# Mutating a minibinder against the flagellar chaperone FliS

The starting design was an 87-residue minibinder that could not be placed with confidence anywhere on its target, the flagellar export chaperone FliS from Quadrisphaera. Every structure and effect described here was computed, not measured.

Target: MRARFLQDGAAGASPQVMLLRLFDRLLADLARGAAGLRAGEREASHKALMNAQSILNALTVALDGSDWEAADNLRALYAFLLTELAQANVKQDAERVDACFAVVEPLRDAWNQAASSLVLPHTETSVQRSLPMGGMTA

Starting design: MSPSDRPEPVELPERVARRLVDLAELARSSSRSGDDGSESVREALLEAMDRYANSPAFLERMGPILLNDDDDDDEDAELFRAFLESR

Co-folded model of the target and the binder:
């Protein structure tokens, strides 16, 4: 049905949207991993951190041999994050995962701004009340 | 509980902000002949997105991540399938 004609997936399926969704998934996995570490839920935190590492690995492999100018900086950033997540898992250090979250979020935001091609109408300090999220996960 | 005495806080946020600025500056230098950075940064970031979207190795690795069983009705999986079809 939807494949018959672009019912309305055309704009929502752009490469920019897919990359931003991948970064959103990475941020969610980091948040879930940190919450799991704090709650002592080893299986949940391990799965979330493994997912996050898989995303970072995919991002790194795509730059394999790339000769465009930013690739070295992105590669170094991803390698740093992979190292930090491995250390967080070994040391069960949720705050190190939070620090990784703080690294990824500005990158996603910068790409979101670049993809929007327009200045946001008015920068509310993030949509901070959209969701009542407080990291309560028991 | 974490506040005891972390050694020098890794300063991760500041170092990462620095690296993002460095990425922006590096992207600017690709078209930099005296231009202001904001347009160059946007172009470099969009180029990076385009390279990811045209990387078969990247797309293959995204599949298991986005189409994983967390549930097939996930919005991410639906978007990814639509993206593959629009390719």
């Amino acid at each position: 049905m939807r494949a018959r004609f672009l019912q309305d997936g055309a704009a929502g399926a752009s490469p920019q949207v897919m990359l931003l969704r991948l970064f959103d998934r990475l941020l969610a996995d980091l948040a879930r991993g940190a919450a799991g570490l704090r709650a002592g839920e080893r299986e949940a935190s391990h799965k979330a951190l493994m997912n996050a590492q898989s995303i970072l690995n995919a991002l790194t492999v795509a730059l394999d041999g790339s000769d465009w100018e930013a690739a070295d900086n992105l590669r170094a950033l991803y390698a740093f994050l992979l190292t930090e997540l491995a250390q967080a898992n070994v040391k069960q250090d949720a705050e190190r995962v939070d620090a990784c979250f703080a690294v990824v979020e500005p990158l996603r935001d910068a790409w979101n701004q670049a993809a929007s091609s327009l200045v946001l109408p008015h920068t509310e300090t993030s949509v901070q009340r959209s969701l009542p999220m407080g990291g309560m996960t028991a | 509980m974490s506040p005891s005495d972390r050694p020098e806080p890794v300063e991760l946020p500041e170092r990462v902000a620095r690296r993002l600025v460095d990425l922006a500056e590096l992207a600017r230098s690709s078209s930099r002949s005296g231009d202001d950075g904001s347009e160059s940064v946007r172009e470099a970031l969009l180029e990076a997105m385009d390279r990811y979207a045209n990387s078969p190795a990247f797309l293959e690795r995204m599949g298991p991540i986005l189409l994983n069983d967390d549930d097939d009705d996930d919005e991410d999986a639906e978007l990814f399938r639509a993206f593959l079809e629009s390719r």

Each variant was made from the best design so far, called the parent. Residues belong to the binder unless marked as the target's.

## 1. Y52Q, S55N, D71Y

Given Y52Q, S55N and D71Y, the variant was expected to outbind the starting design, and it became the parent. A defined pose emerged. Gln52 in helix 2 lay against target Leu19, Ala62 and Leu63 and hydrogen-bonded to the backbone of target Leu59. In the loops, Asn55 bonded to the backbone of target Asp64, while Tyr71 rested on target Arg25 and hydrogen-bonded to target Asp29. Any of these could have helped settle the pose.

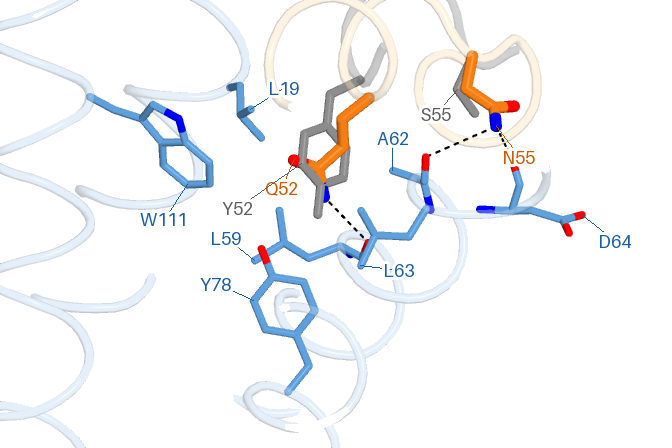
Y52Q and S55N near target Leu19, Leu59, Ala62, Leu63 and Asp64, with old side chains gray, new ones orange and target residues blue. These views use one predicted model apiece and draw its polar contacts as dashes; the text counts only contacts that most of the models share.

## 2. L45F, Q52Y, N54D

Once L45F, Q52Y and N54D were in the sequence, predicted affinity was lower. Leu45 had only grazed target Trp111, and Asn54 target Pro15, yet the pose became uncertain. Replacing the hydrogen-bonded Gln52 with the bulkier original tyrosine was a plausible cause, though it was not tested alone.

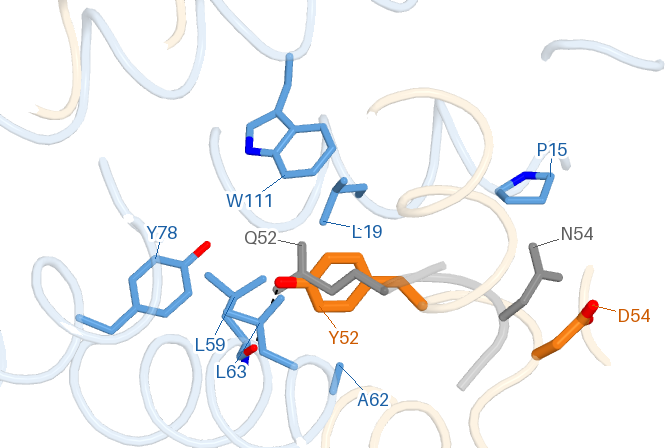
Q52Y and N54D near target Pro15, Leu19, Ala62 and Leu63.

## 3. L23F, S31A, F83L

The modelled complex bearing L23F, S31A and F83L was likely tighter than the parent's, and all three were kept. Leu23 in helix 1 had lacked a steady partner, whereas Phe23 reached target Trp68, Ala70, Leu74, Leu107, Ala110 and Trp111, suggesting that the ring filled a hydrophobic pocket. Ala31 settled against target Gln113, and Leu83 retained target Pro15 and Met18 from phenylalanine's wider footprint.

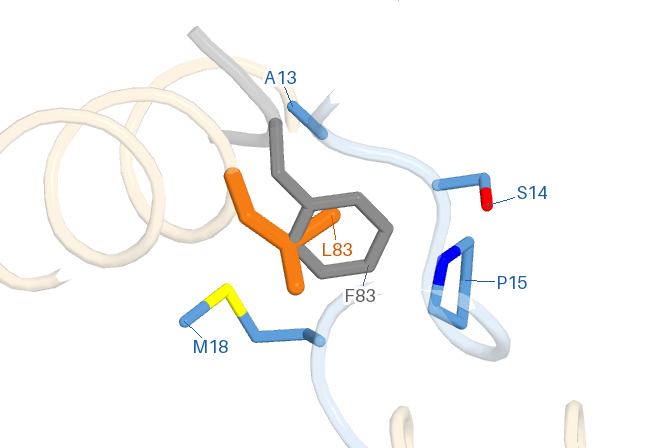
F83L beside target Ala13, Ser14, Pro15 and Met18.

## 4. L12V, R42I, Q52G

Here's what L12V, R42I and Q52G did: they lowered predicted affinity. Val12 kept target Phe80 but no longer reached target Val103. Ile42 traded a hydrogen bond to target Ser117 for contact with target Leu118, and Gly52, lacking a side chain, lost target Leu63. The shorter residues probably left gaps.

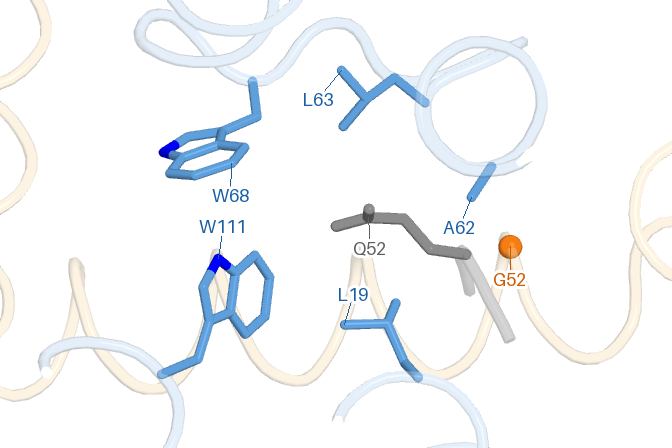
Q52G near target Leu19, Ala62 and Leu63.

## 5. L20R, D76T, L83K

Following L20R, D76T and L83K, the binder was predicted to hold the target less tightly. Arg20 lost target Pro106 and Leu107, Lys83 left target Pro15 and Met18, and Thr76 gave up salt bridges to target Arg21 and Arg25. Charge had apparently been added where the target was greasy and removed where it had partners.

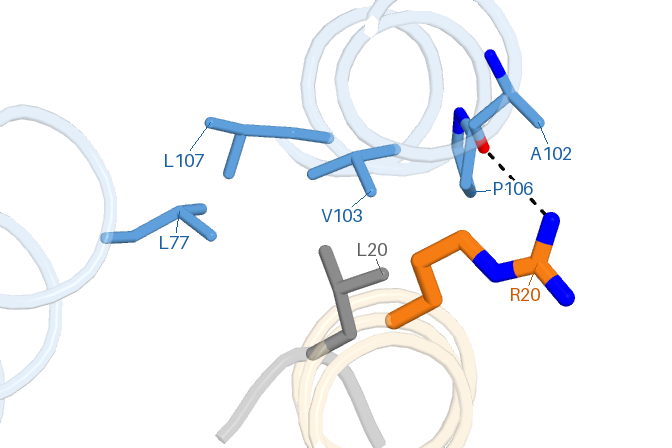
L20R near target Val103, Pro106 and Leu107.

## 6. A24L, L45F

Given A24L and L45F, the variant was expected to surpass the parent, which it replaced. Ala24 had skimmed target Ala110, while Leu24 rested on target Pro106. Phe45 kept leucine's partners, target Trp68, Trp111 and Ala114, perhaps fitting the tryptophans better with its flat ring. This suggested that L45F alone did not explain variant 2.

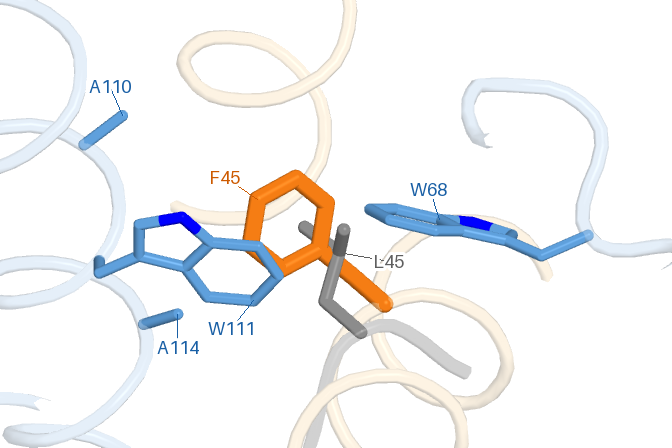
L45F beside target Trp68, Trp111 and Ala114.

## 7. Q52D, F58M, E75L, F80Y

With Q52D, F58M, E75L and F80Y in place, computed affinity was far lower. Asp52 lost target Leu63 and Trp111, and Met58 in helix 3 lost target Leu19, Leu22 and Leu59. Leu75 could not keep the salt bridge to target Arg21, and Tyr80 lost a faint touch on target Met18. The thinner hydrophobic packing probably contributed.

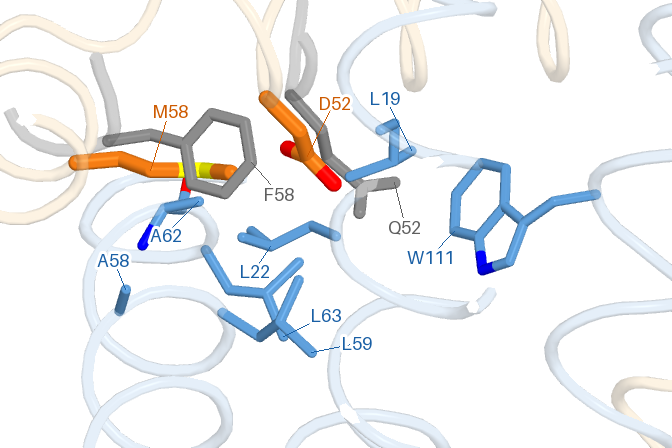
F58M and Q52D near target Leu19, Leu22, Leu59, Leu63 and Trp111.

## 8. Q52M, R61E, E78R

The modelled complex bearing Q52M, R61E and E78R was about as tight as the parent's, so the parent stayed. Met52 matched glutamine's contacts with target Ala62, Leu63 and Trp111, suggesting that length and shape mattered more than the amide. Glu61 remained on target Ala58 and Val61 despite the charge reversal, and position 78 had no steady partner either way.

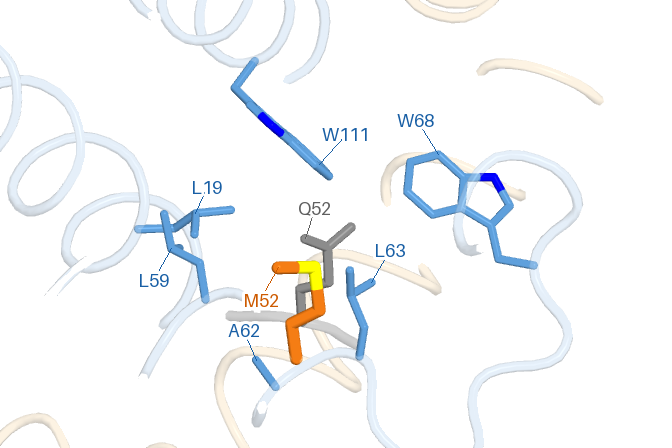
Q52M near target Ala62, Leu63 and Trp111.

## 9. F45W, M49I, D70E

Together, F45W, M49I and D70E cut predicted affinity sharply. The pose shifted: Trp45 lost target Trp111, Ile49 lost target Leu20 and Ala115, and Glu70 touched target Lys47 without the former salt bridge. An oversized ring and a branched replacement for flexible methionine may have displaced helix 2.

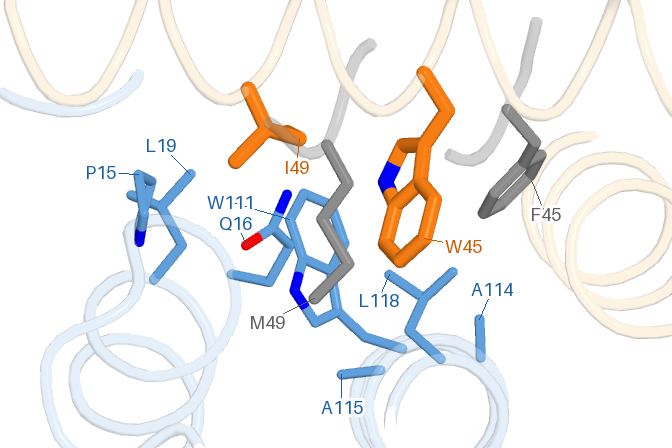
M49I and F45W near target Gln16, Leu19, Trp111 and Ala115.

## 10. D5T, V16I, A17R, M62L

Following D5T, V16I, A17R and M62L, the binder was predicted to bind more tightly, and all four were carried forward. The contacts did not clearly explain why. Positions 5 and 17 had no steady partners, Ile16 met target Phe80 as valine had, and Leu62 kept target Leu22 but lost target Met18. Elsewhere, Asp70 gained packing against target Lys47.

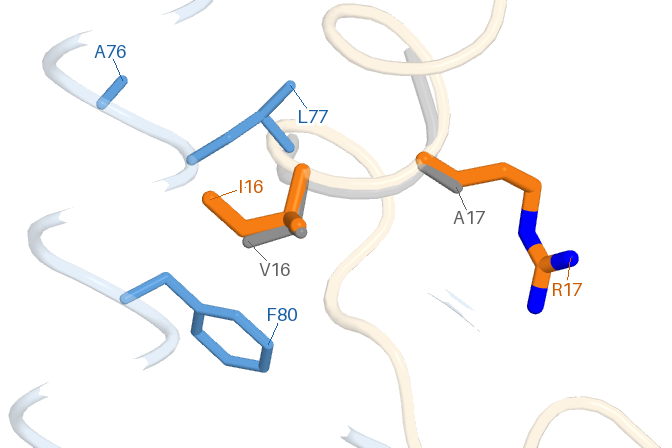
V16I and A17R near target Ala76, Leu77 and Phe80.

## 11. L46I, A57M, E75W

Given L46I, A57M and E75W, the variant was expected to fall short of the parent. Ile46 stayed on target Leu118, and Met57 made fuller contact with target Val61. Trp75, however, only brushed target Arg21 where glutamate had formed a salt bridge, which seemed the likeliest cost.

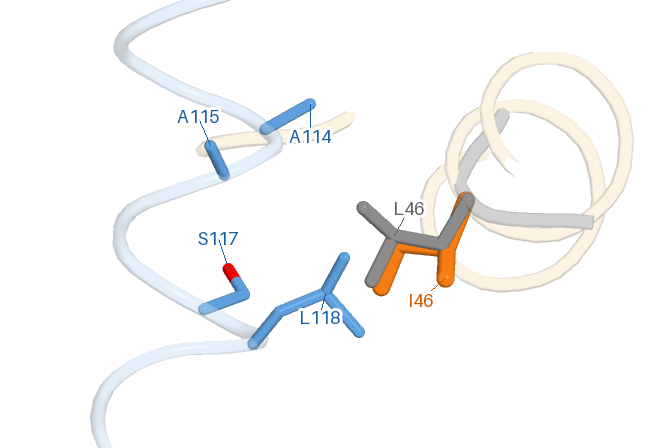
L46I near target Ala114, Ala115, Ser117 and Leu118.

## 12. L12A, M49I, R61A

Once L12A, M49I and R61A were introduced, predicted affinity was much lower. Ala12 lost target Val103, Ile49 lost target Leu19, Leu20 and Ala115, and Ala61 lost target Val61. Each replacement had less reach, and together they probably uncovered too much nonpolar surface.

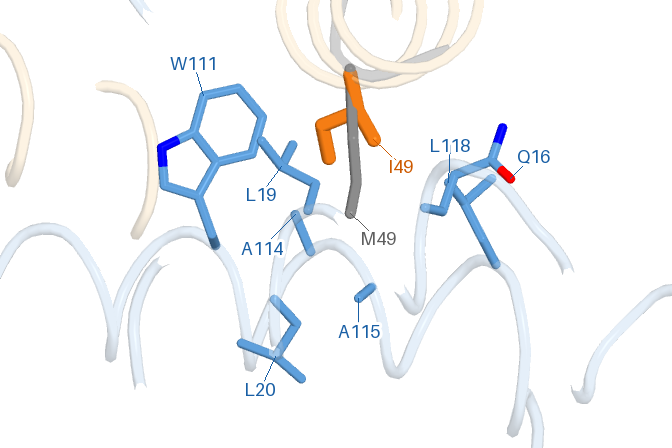
M49I near target Leu19, Leu20, Trp111 and Ala115.

## 13. S38D, A57R

With S38D and A57R, the complex was predicted to be about as tight as before, and neither was kept. Position 38 still lacked a steady partner. Arg57 lay against target Val61, which alanine had grazed, and formed a salt bridge with target Asp64. A new ion pair may only repay the cost of shedding water and ordering a long side chain.

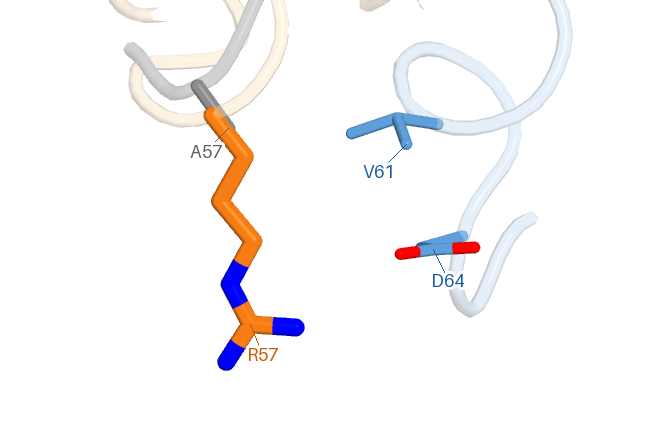
A57R beside target Val61 and Asp64.

## 14. L12Y, F45Y, N55V, D70E

Here's what L12Y, F45Y, N55V and D70E did: they greatly lowered predicted affinity. No reliable pose remained to show why. The tyrosines may have fitted poorly where Leu12 had met target Phe80 and Val103 and Phe45 the target's tryptophans. Asn55 had also touched target Ala62, and Asp70 had bonded to target Lys47 and Asn51.

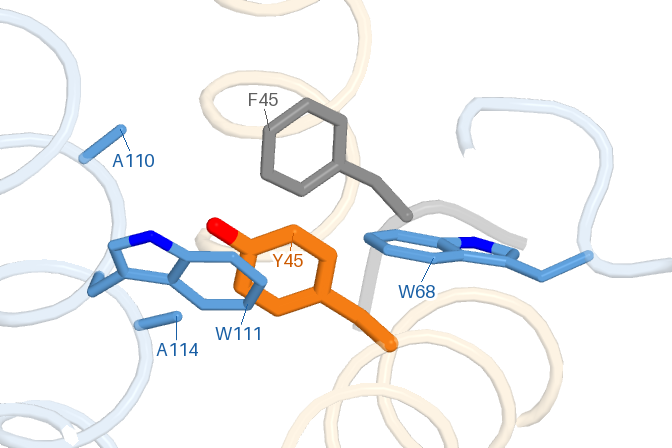
F45Y near target Trp68, Trp111 and Ala114.

## 15. L20Y, A77E, S86T, R87F

Following L20Y, A77E, S86T and R87F, the binder was expected to bind far less tightly. Tyr20 kept target Leu77 and Leu107 and added target Pro106 and a backbone hydrogen bond to target Val103, while the other new residues had no steady partners. However, Arg19, Leu26 and Met49 lost target Leu77, Ala70 and Leu20, respectively. The ring may have gained its contacts at their expense.

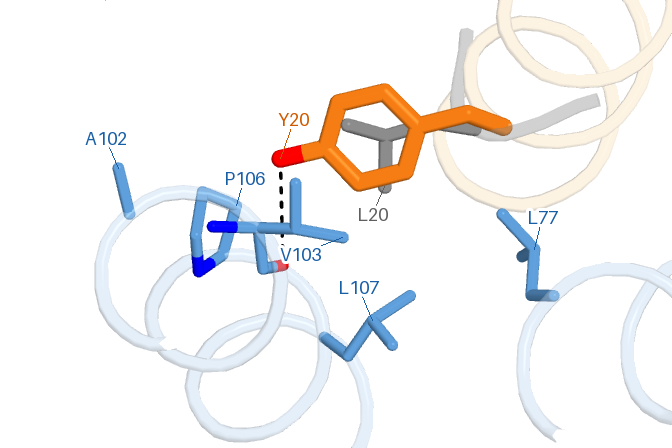
L20Y among target Leu77, Val103, Pro106 and Leu107.

## 16. F45Q, L79Y

Given F45Q and L79Y, predicted binding fell far short of the parent's. Gln45 lost target Trp111, while Tyr79 in helix 4 added target Leu6 and Val17 to leucine's contacts. A polar amide was probably a poor substitute for a ring beside the target's tryptophans.

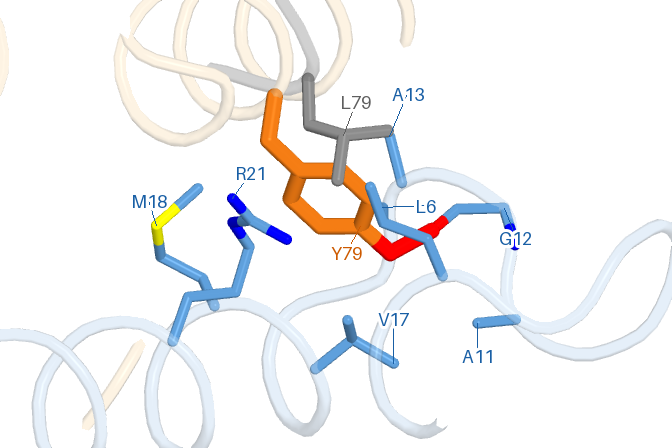
L79Y near target Leu6, Ala13, Val17, Met18 and Arg21.

## 17. F23V, R61L, L79M

With F23V, R61L and L79M in the sequence, computed affinity was lower. Val23 gained target Asn73 but lost target Trp68 and Ala70, apparently underfilling the pocket, as leucine had. Leu61 kept arginine's partners, and Met79 exchanged target Ala13 for target Val17.

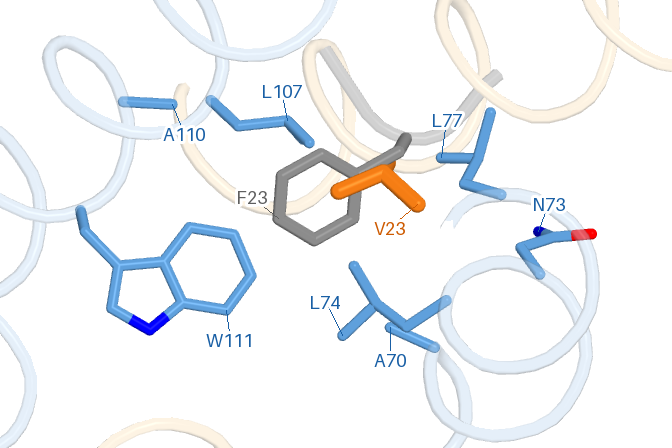
F23V among target Ala70, Asn73, Leu74, Leu107 and Trp111.

## 18. L12E, R87E

The modelled complex bearing L12E and R87E was likely much looser than the parent's. Glu12 left target Phe80 and Val103, and Glu87 lost a glancing contact with target Pro15. The pose shifted, taking Arg19 off target Asn73, Ala76 and Leu77. A carboxylate probably could not replace leucine as a hydrophobic anchor.

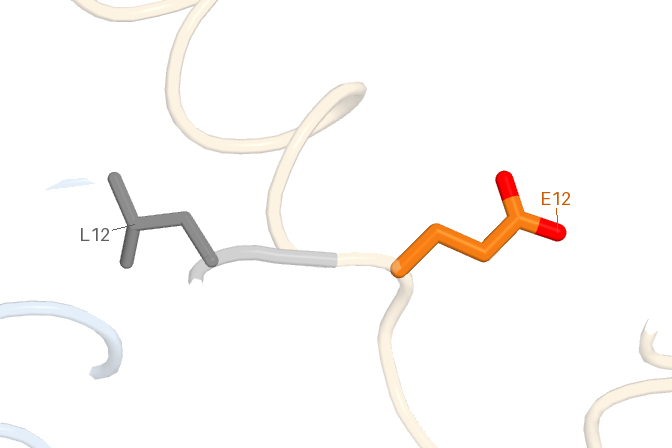
L12E with the old binder laid onto the new pose and no target residue close enough to draw.

## 19. A27I, A48I, I65D

Together, A27I, A48I and I65D lowered predicted affinity steeply, and the binder could no longer be placed reliably. Ala27 and Ala48 had sat against target Ala110 and Trp68, respectively, perhaps with no room for isoleucine. Asp65 put a charge where isoleucine had covered target Ser54 and Ile55. Either crowding or charge could have been responsible.

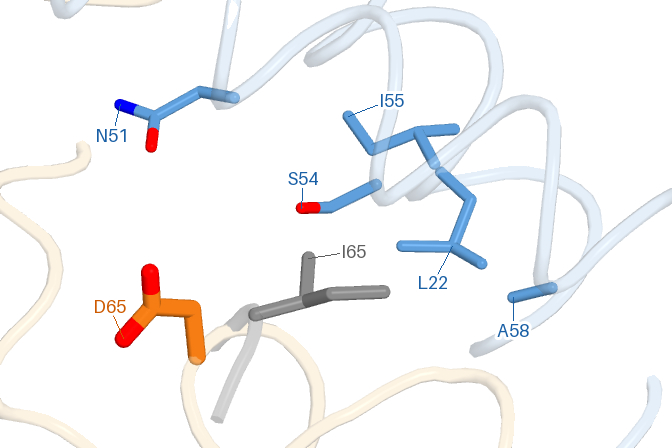
I65D near target Ser54 and Ile55, with the variant laid onto the parent's pose.

## The best design and what FliS wants

Variant 10 was the best overall, with far better predicted binding than the start. It carried D5T, V16I, A17R, L23F, A24L, S31A, L45F, Y52Q, S55N, M62L, D71Y and F83L.

Final design: MSPSTRPEPVELPERIRRRLVDFLELARSSARSGDDGSESVREAFLEAMDRQANNPAFLERLGPILLNDDYDDDEDAELFRALLESR

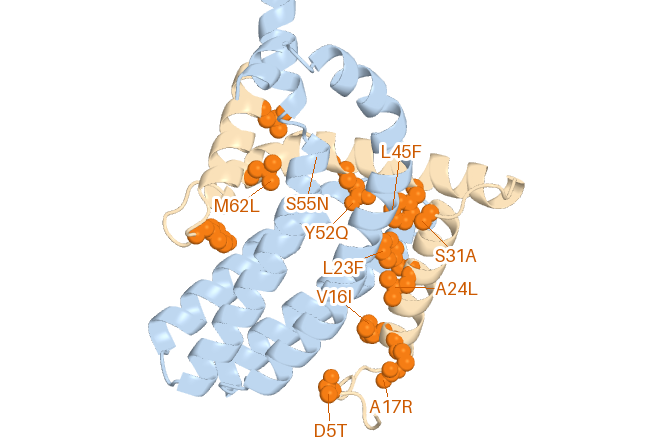
The final complex, with the target pale blue, the binder pale orange and side chains that differ from the start as orange spheres.

Because mutations came in groups, the preferences at single positions remained inferences. The predictions favored a broad, closely fitted hydrophobic face: Phe23 and Phe45 against target Trp68 and Trp111, flexible Met49 on target Leu19 and Leu20, and Phe58 on target Leu19 and Leu22. Leucine suited position 12, beside target Phe80 and Val103, and position 20, beside target Leu77 and Leu107. Position 52 did best with a long, uncharged, nonaromatic side chain, either glutamine or methionine.

Around that face, the predictions favored polar partners for the target's charges: Glu75 and Asp76 at target Arg21, Asp76 also at target Arg25, Asp70 at target Lys47, and Tyr71 at target Asp29.

They disfavored variants with charge at 12, 20, 52, 65 or 83, shorter side chains at 12, 23, 49 or 52, extra bulk at 20, 27 or 48, or tryptophan, tyrosine or glutamine at 45. Added contacts did not guarantee better predicted binding, especially when established ones were lost.